The target is a bacterial HIT domain-containing protein.

Target sequence: MPIDATLPYDDANIFARILRGEIPCTRVYEDDHALAFNDINPQAPHHVLVIPTGRYVSWDDFSANASDAEISGFVRAVGAVARAAGLVEPGYRLLANVGGDAHQEVPHLHVHIFGGRPLGPMLAR

Starting antibody Fv, numbered sequentially along each chain: VH: QVQLVQSGSELKKPGASVKVSCKASGYTSTNFIDNWVRQAPGQGLEWMGWINNDNGKTTYAQGFTGRFVFSLDTSVSTAYLQISSLKAEDTAVYYCARFKIIYVKSWDDYKIEIVWGQGTTVTVSS VL: DIQMTQSPSTLSASVGDRVTITCRASQSTSNLLAWYQQKPGKAPKLLIYKESDLSSGVPSRFSGSGSGTEFTLTISSLQPDDFATYYCQQDYDRSYTFGQGTKLEIK

Co-folded model of the target and the binder:
Amino acid sequence: MPIDATLPYDDANIFARILRGEIPCTRVYEDDHALAFNDINPQAPHHVLVIPTGRYVSWDDFSANASDAEISGFVRAVGAVARAAGLVEPGYRLLANVGGDAHQEVPHLHVHIFGGRPLGPMLAR
Amino acid sequence: QVQLVQSGSELKKPGASVKVSCKASGYTSTNFIDNWVRQAPGQGLEWMGWINNDNGKTTYAQGFTGRFVFSLDTSVSTAYLQISSLKAEDTAVYYCARFKIIYVKSWDDYKIEIVWGQGTTVTVSS
Amino acid sequence: DIQMTQSPSTLSASVGDRVTITCRASQSTSNLLAWYQQKPGKAPKLLIYKESDLSSGVPSRFSGSGSGTEFTLTISSLQPDDFATYYCQQDYDRSYTFGQGTKLEIK
């Protein structure tokens, strides 16, 4: 169910509820700028979502409107998660879906970290 | 299936403290949110707040930010509500309720199930 | 906090009747609204969440509708087991307030 990533942030989305502690998740990492947790339907041996703690619908919204501190903190958190999972040496994939063509399902920016096996070429057949 | 069994009724004097327990049985998976709800005699339901198991964080409703403390002891699968400096208006049935989230196809296609404890009556009387 | 007002406070009806209970929010809840049933001396039971999604095991005669600030619980054909008190609850923001309740009585 793709979303319209150009709409205002909707605080009712599932990731906002997870951030507020209303809905549980399998937490992997947390700091002032980011929360990371396991995907509910893993597509690789390591499949983690990293979300900013701020109210940003998409990568576009985040890149345009977040402060320098928020951007720095989030990007460093993504790297820290991959590093803690031991993925630097074998390699991993980062992916963020934006809007309908990319099939973004939740209107809160989330970056996927895939790893733990050979991942194949970009854009699967 | 999970059952929540609460501690028995309590009769207390004003100024005392009480600790209500809510023990989970029939083991569940990790990561849950325990809610506390009170119901004074003849009154409606009043949400008091929750405690999140995955990070231990608590949220208290307005009016419950002082004398009310939620805690978890995961080693015995038990949630606790402690009320200090009891007042007559604290007389109520106190419920614990555990929220379980079940994902179907995707993150936004989730179901909510709630397991309730049987309730604990706390009576505060001179 | 978002205040929830239910109407009516008491409703008398007969087995087989179609009944509706209304819940109004003081500000928009973005359709995060739940309905509960409670019988005397028992814990509440979740009926509806996310405005219209039926909880597991809840009969299909129960339905929820509405949006924004006004929400309705409908029971299409009352059964004897349905005489109880019903509460709405907003779960949009961390205040999570309940409505004051609607007692559904046998006529």
């Amino acid at each position: 169910m793709p979303i319209d990533a150009t709409l205002p942030y909707d605080d009712a989305n599932i990731f906002a509820r997870i951030l507020r502690g209303e809905i549980p998740c399998t937490r992997v990492y947390e700091d002032d700028h980011a929360l990371a947790f396991n995907d509910i339907n893993p597509q690789a041996p390591h499949h983690v979502l990293v979300i900013p703690t701020g109210r940003y619908v998409s990568w576009d919204d985040f890149s345009a409107n977040a402060s320098d501190a928020e951007i720095s903190g989030f990007v460093r958190a993504v790297g820290a998660v991959a590093r803690a999972a031991g993925l630097v040496e074998p390699g991993y994939r980062l992916l963020a879906n934006v809007g309908g063509d990319a099939h973004q399902e939740v209107p809160h920016l989330h970056v996927h970290i895939f790893g733990g096996r050979p991942l194949g070429p970009m854009l699967a057949r | 299936q999970v059952q929540l069994v609460q501690s028995g009724s309590e009769l207390k004097k004003p100024g005392a403290s009480v600790k209500v327990s809510c023990k989970a049985s029939g083991y569940t998976s990790t990561n849950f949110i325990d809610n506390w709800v009170r119901q004074a005699p003849g009154q409606g339901l009043e949400w008091m707040g929750w405690i999140n198991n995955d990070n231990g964080k608590t949220t208290y409703a307005q009016g419950f930010t002082g004398r009310f403390v939620f805690s978890l002891d995961t080693s015995v699968s038990t949630a606790y509500l402690q009320i200090s400096s009891l007042k007559a208006e604290d007389t109520a049935v106190y419920y614990c309720a555990r929220f379980k989230i079940i994902y179907v196809k995707s993150w936004d296609d989730y179901k909510i199930e709630i397991v309730w404890g049987q309730g604990t009556t706390v009576t505060v009387s001179s | 906090d978002i205040q929830m007002t239910q109407s009516p406070s008491t409703l008398s009806a007969s087995v087989g009747d179609r009944v509706t209970i209304t819940c109004r929010a003081s500000q928009s809840t973005s359709n995060l609204l739940a309905w509960y049933q409670q019988k005397p001396g028992k814990a509440p039971k979740l009926l509806i969440y996310k405005e219209s999604d039926l909880s597991s095991g809840v009969p299909s005669r129960f339905s929820g509708s509405g949006s924004g600030t006004e929400f309705t619980l409908t029971i299409s054909s009352l059964q004897p087991d349905d005489f109880a008190t019903y509460y709405c609850q907003q779960d949009y923001d961390r205040s999570y307030t309940f409505g004051q309740g609607t007692k559904l009585e046998i006529k």

All structures and binding effects here are computed predictions, and experiments might show something different.

## Trial 1

Problem: Heavy-chain Asp54 forms a salt bridge with target Arg27, and heavy-chain Ile101 rests on target Ile23 and Pro24. With tyrosine in place of Asp54 and leucine in place of Ile101, is the variant a stronger or weaker predicted binder?

Solution: Much weaker, it seems, so the starting design remains the parent. No reliable binding arrangement emerges. Tyrosine cannot form the salt bridge, but either edit could be responsible.

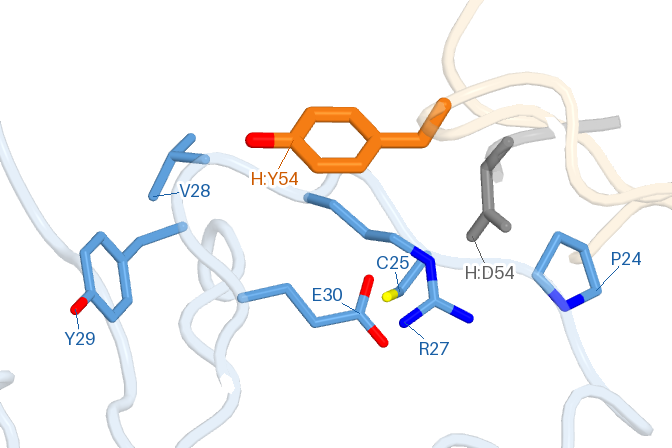
Tyrosine in place of heavy-chain Asp54 near target Arg27, with the old side chain gray, the new one orange and target residues blue. In every panel, a dashed line is a polar contact in that particular model; the text goes by what most predictions agree on, which may be fewer bonds.

## Trial 2

Problem: Heavy-chain Phe32 grazes target Pro24, while heavy-chain Tyr110 contacts target Ile14 and Ile23 and hydrogen-bonds to Arg17. Does predicted binding get better or worse with valine in place of Phe32 and arginine in place of Tyr110?

Solution: Far worse; the parent stays. The complex cannot be modelled with confidence. A positive charge may be unwelcome beside the target's arginine and isoleucines.

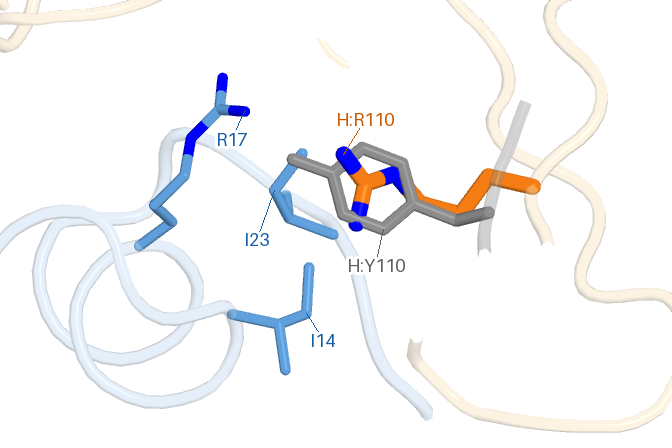
Arginine in place of heavy-chain Tyr110, with target Ile14, Arg17 and Ile23.

## Trial 3

Problem: Heavy-chain Phe32 brushes target Pro24, and heavy-chain Asn55 lies against target Arg27. Is predicted binding preserved with isoleucine in place of Phe32 and tryptophan in place of Asn55?

Solution: Yes, essentially preserved, and the parent is kept. Ile32 still brushes Pro24, while Trp55 reaches target Leu35. Light-chain Asp93 gains a salt bridge to target Arg20, and hydrogen bonding to target Glu22 shifts from light-chain Tyr96 to nearby backbone. Gains and losses may cancel.

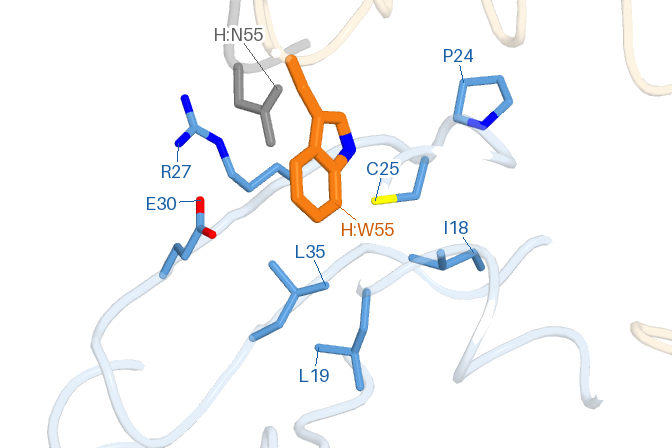
Tryptophan in place of heavy-chain Asn55, with target Arg27 and Leu35.

## Trial 4

Problem: Heavy-chain Tyr103 rests on target Ile40. Heavy-chain Ser106 skims target Ile40 and Glu105, and light-chain Ser30 skims target Asp10 and Ala12. How is predicted binding affected by isoleucine in place of Tyr103, tryptophan in place of Ser106 and lysine in place of Ser30?

Solution: Very negatively, so the parent stands. Tryptophan may crowd a space suited to serine, but without a dependable model of the complex the cause is unclear.

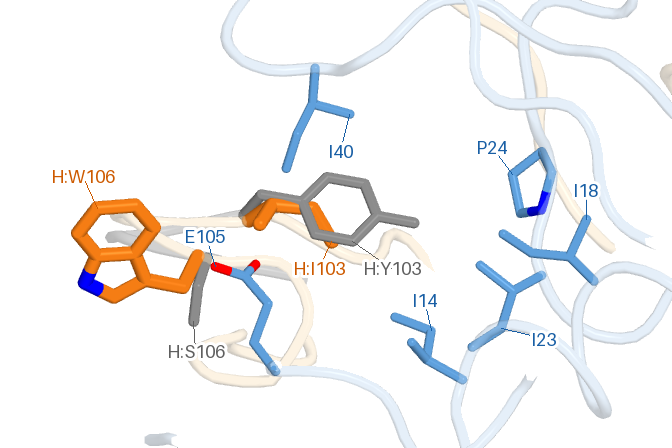
Isoleucine in place of heavy-chain Tyr103 and tryptophan in place of heavy-chain Ser106, near target Ile40 and Glu105.

## Trial 5

Problem: On the heavy chain, Phe32 grazes target Pro24, Ile33 covers target Glu22, Ile23 and Pro24, and Gly56 makes no lasting contact. Suppose tyrosine goes in place of Phe32, valine in place of Ile33 and arginine in place of Gly56. What happens to predicted binding?

Solution: It likely improves, and all three edits join the parent. Tyr32 still grazes Pro24, Val33 keeps Glu22 and Pro24, and Arg56 finds no steady partner. Heavy-chain Asn55 leaves target Arg27. These contacts do not explain the gain.

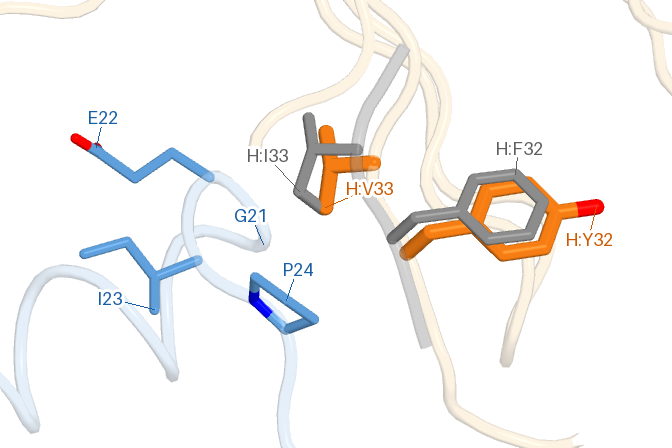
Valine in place of heavy-chain Ile33 and tyrosine in place of heavy-chain Phe32, beside target Glu22, Ile23 and Pro24.

## Trial 6

Problem: Heavy-chain Asp54 pairs with target Arg27, and heavy-chain Ile101 contacts target Ile23 and Pro24. Determine whether glutamine in place of Asp54, with leucine in place of Ile101, retains, exceeds or falls short of the parent's predicted binding.

Solution: It falls far short and is dropped. Gln54 trades the salt bridge for a hydrogen bond to Arg27's backbone, and Leu101 keeps only Ile23. Heavy-chain Asn31 and Trp50 lose hydrogen bonds to the target backbone at Cys25 and Gly21, and heavy-chain Asp108 sits near the like-charged target Glu105. Together, the edits may loosen the hold on the target's Gly21–Arg27 loop.

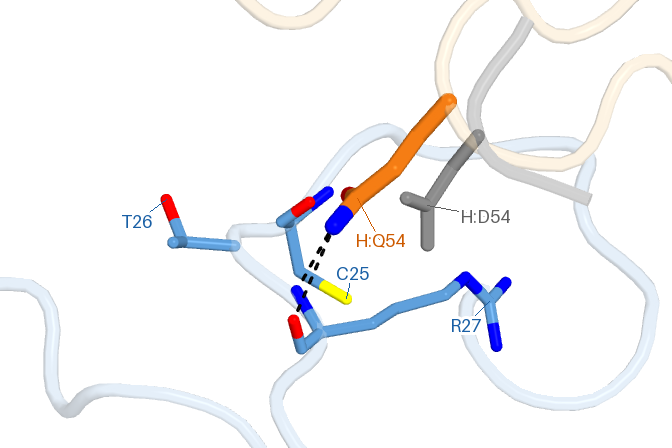
Glutamine in place of heavy-chain Asp54, with target Cys25, Thr26 and Arg27.

## Trial 7

Problem: Heavy-chain Phe99 has no steady contact, and heavy-chain Asp108 lightly touches target Met1 and Glu105. Do leucine in place of Phe99 and serine in place of Asp108 make a stronger or weaker predicted binder?

Solution: Stronger, it seems, and both carry forward. Leu99 just reaches target Glu22, Ile23 and Pro24, while Ser108 skims target Ile14, Glu105 and Val106. Removing a negative charge near Glu105 plausibly eases repulsion, though leucine may also contribute.

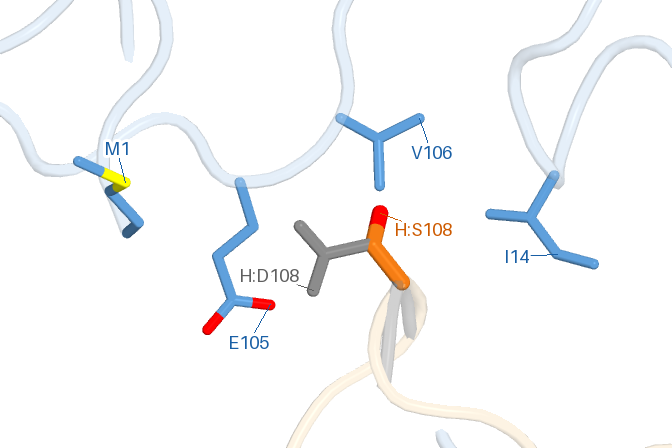
Serine in place of heavy-chain Asp108, with target Met1, Ile14, Glu105 and Val106.

## Trial 8

Problem: Heavy-chain Ile101 sits on target Ile23 and Pro24, and heavy-chain Ile112 grazes target Arg17. Is binding predicted to be better or worse with leucine in place of Ile101 and lysine in place of Ile112?

Solution: Worse; the parent is unchanged. Leu101 loses Pro24, and Lys112 makes no lasting contact, perhaps repelled by Arg17. Heavy-chain Asn31 and Trp107 also lose hydrogen bonds to target Cys25 and Asp39, respectively.

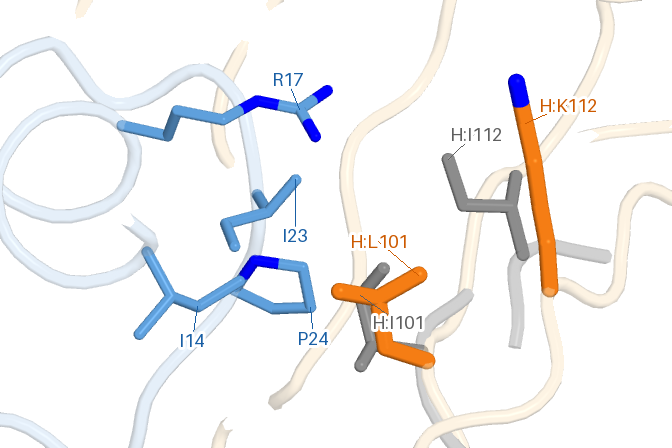
Leucine in place of heavy-chain Ile101 and lysine in place of heavy-chain Ile112, near target Arg17, Ile23 and Pro24.

## Trial 9

Problem: Heavy-chain Ile101 contacts target Ile23 and Pro24, and light-chain Tyr96 hydrogen-bonds to target Glu22. Is predicted binding preserved with leucine in place of Ile101 and lysine in place of Tyr96?

Solution: Preserved and improved, giving a new parent. Lys96 forms a salt bridge with Glu22, despite lying near target Arg17. Leu101 spans target Ile23 and Ile40, heavy-chain Leu99 settles onto Ile23 and Pro24, and the heavy-chain Val104 backbone hydrogen-bonds to target Asn41. Leu101 also appears in weaker variants, so its effect probably depends on the accompanying edits.

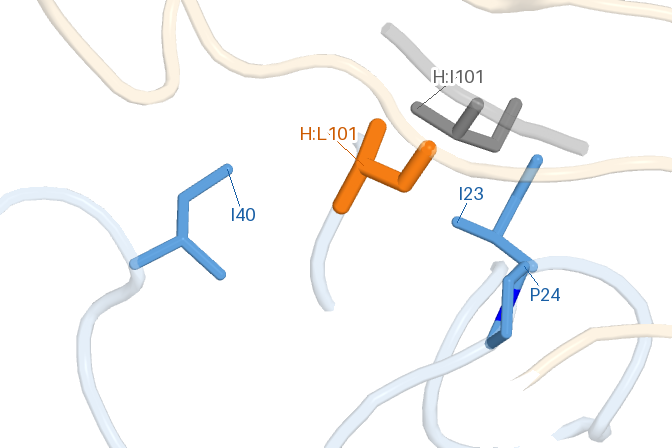
Leucine in place of heavy-chain Ile101, with target Ile23, Pro24 and Ile40.

## Trial 10

Problem: Neither heavy-chain Thr30 nor heavy-chain Asp34 steadily touches the target. How is predicted binding affected by proline in place of Thr30 and isoleucine in place of Asp34?

Solution: Negatively, so neither is kept. The new residues make no steady contact either, yet heavy-chain Val33 loses contact with target Ile23, and heavy-chain Ser108 loses a hydrogen bond to target Glu105. The edits may act indirectly by reshaping the binder's loops.

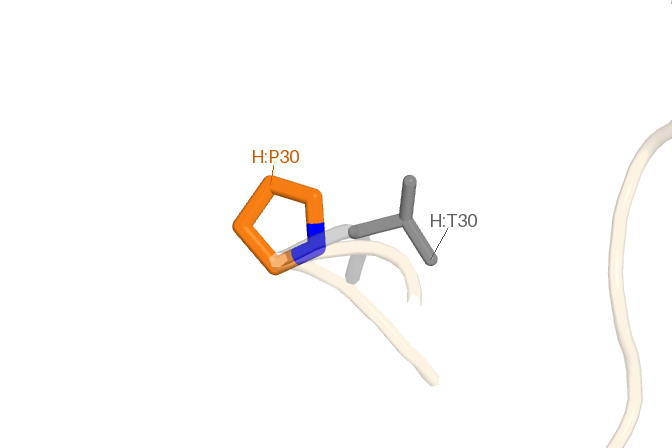
Proline in place of heavy-chain Thr30, with no target residue close enough to draw.

## Trial 11

Problem: On the heavy chain, Tyr103 has no steady contact, Lys105 brushes target Asn41, and Tyr110 contacts target Ile14 and hydrogen-bonds to Arg17. Suppose arginine goes in place of both Tyr103 and Lys105, and lysine in place of Tyr110. What happens to predicted binding?

Solution: It probably weakens greatly; the parent stays. Arg103 only skims target Ile40, Asn41 and Pro42, and the backbone bond to Asn41 passes from heavy-chain Val104 to Arg105. Lys110 keeps Ile14 but loses the Arg17 bond, and heavy-chain Ser108 leaves target Glu105. As in trial 2, positive charge near Arg17 is a suspect.

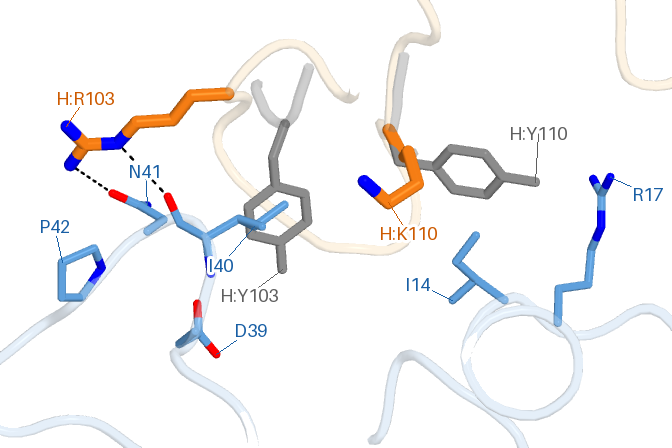
Lysine in place of heavy-chain Tyr110 and arginine in place of heavy-chain Tyr103, near target Ile14, Arg17, Ile40 and Asn41.

## Trial 12

Problem: Heavy-chain Asp54 holds target Arg27 by a salt bridge and a hydrogen bond, while heavy-chain Tyr110 meets target Ile14 and Arg17. Determine whether asparagine in place of Asp54, with phenylalanine in place of Tyr110, retains, exceeds or falls short of the parent's predicted binding.

Solution: It falls short and is set aside. Asn54 hydrogen-bonds to Arg27 but lacks the charge, and Phe110 keeps Ile14 but has no hydroxyl for Arg17. New polar contacts elsewhere, including one from light-chain Tyr49 to Arg17, apparently do not compensate.

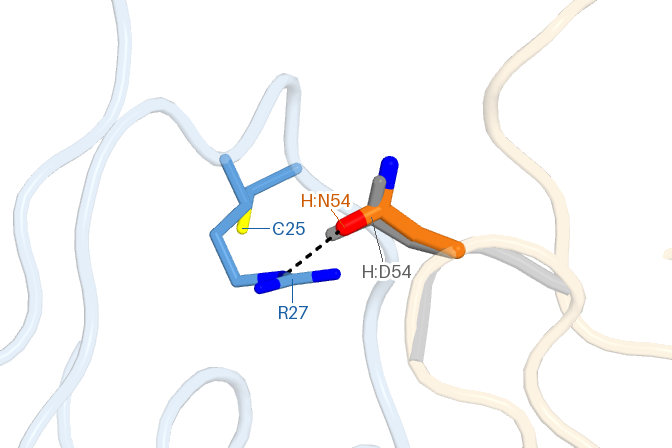
Asparagine in place of heavy-chain Asp54, with target Cys25 and Arg27.

## Trial 13

Problem: Heavy-chain Leu99 rests on target Ile23 and Pro24, and heavy-chain Ser106 hydrogen-bonds to target Glu105. Do tyrosine in place of Leu99 and lysine in place of Ser106 make a stronger or weaker predicted binder?

Solution: Weaker, it seems, so the parent remains. Tyr99 only grazes Pro24, suggesting that a ring fits less well than leucine. Lys106 lies against Glu105 without forming a salt bridge, and both it and heavy-chain Ser108 lack the parent's hydrogen bonds to that glutamate.

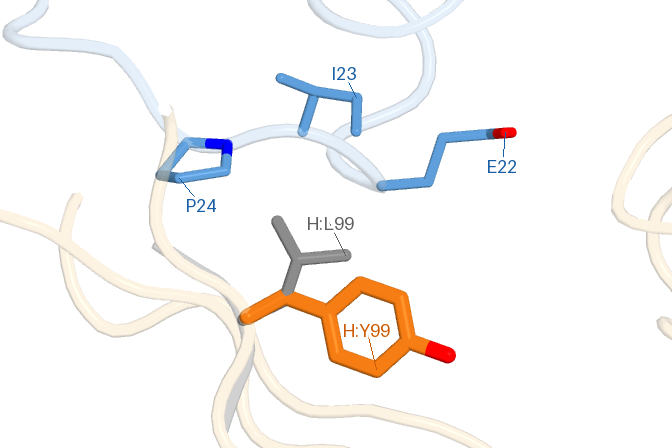
Tyrosine in place of heavy-chain Leu99, with target Glu22, Ile23 and Pro24.

## Trial 14

Problem: Heavy-chain Asp54 pairs with target Arg27, and the heavy-chain Val104 backbone bonds to target Asn41. Is predicted binding better or worse with glutamine in place of Asp54 and alanine in place of Val104?

Solution: Neither; it is about the same, and the parent is kept. Gln54 rests on Arg27 without a salt bridge, while Ala104 trades the Asn41 bond for contact with target Ile40. The salt bridge therefore seems dispensable here, unless alanine offsets its loss.

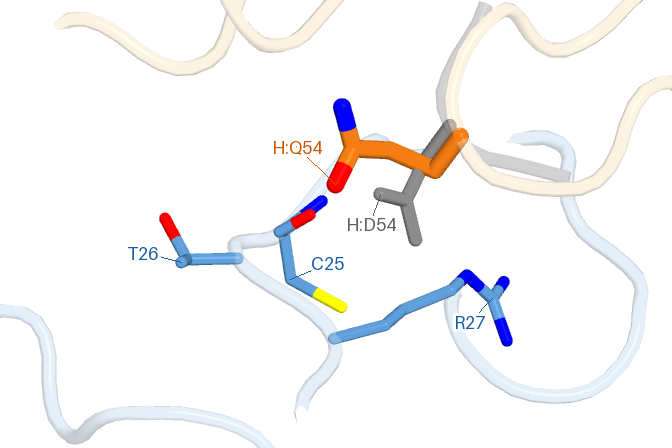
Glutamine in place of heavy-chain Asp54, beside target Cys25, Thr26 and Arg27.

## Trial 15

Problem: Heavy-chain Asp54 pairs with target Arg27, heavy-chain Leu99 covers target Ile23 and Pro24, and light-chain Tyr92 contacts target Ala12. Is predicted binding preserved with alanine in place of Asp54, lysine in place of Leu99 and histidine in place of Tyr92?

Solution: No, it is sharply reduced, and the parent stands. His92 keeps Ala12, but Ala54 only brushes target Cys25, and Lys99 gives up the nonpolar contacts and brings positive charge near target Arg17. Both heavy-chain edits could plausibly contribute.

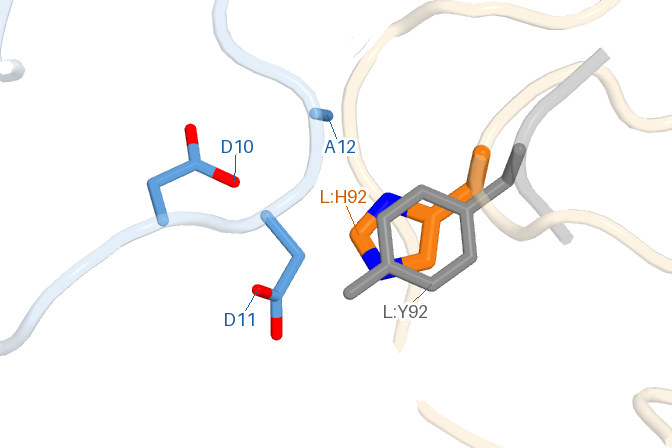
Histidine in place of light-chain Tyr92, with target Asp10, Asp11 and Ala12.

## What the target wants

The best design comes from trial 9 and is predicted to bind far better than the start. It carries heavy-chain Tyr32, Val33, Arg56, Leu99, Leu101 and Ser108, plus light-chain Lys96.

Final sequence: VH: QVQLVQSGSELKKPGASVKVSCKASGYTSTNYVDNWVRQAPGQGLEWMGWINNDNRKTTYAQGFTGRFVFSLDTSVSTAYLQISSLKAEDTAVYYCARLKLIYVKSWSDYKIEIVWGQGTTVTVSS VL: DIQMTQSPSTLSASVGDRVTITCRASQSTSNLLAWYQQKPGKAPKLLIYKESDLSSGVPSRFSGSGSGTEFTLTISSLQPDDFATYYCQQDYDRSKTFGQGTKLEIK

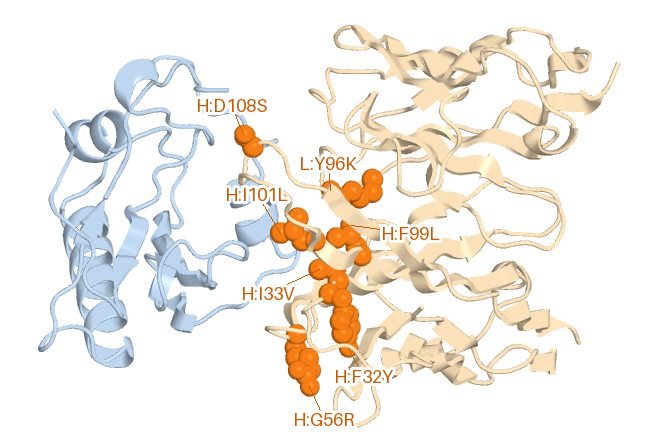
The final complex, with the target pale blue, the binder pale orange and side chains that differ from the start as orange spheres.

The predictions favor nonpolar cover in two places. Heavy-chain Trp107, which is never edited, nestles among target Ile14, Phe15, Ile18, Phe37 and Leu49 and hydrogen-bonds to Asp39. Aliphatic side chains at heavy-chain 33, 99 and 101 together cover target Ile23, Pro24 and Ile40.

Around these, the predictions favor matched polar partners. Target Arg17 takes heavy-chain Tyr110 and light-chain Asp91, target Glu22 takes light-chain Lys96, and target Glu105 takes small hydroxyl side chains at heavy-chain 106 and 108. Heavy-chain Asn31, Trp50 and Asn52 hydrogen-bond along the target's Gly21–Arg27 loop. Aspartate suits heavy-chain 54 opposite target Arg27, although glutamine is tolerated in one combination.

The predictions argue against positive charge at heavy-chain 99, 110 or 112, bulk at heavy-chain 106, negative charge at heavy-chain 108, and assuming that residues without target contacts are free to change. Every trial combines edits, so each preference remains an inference.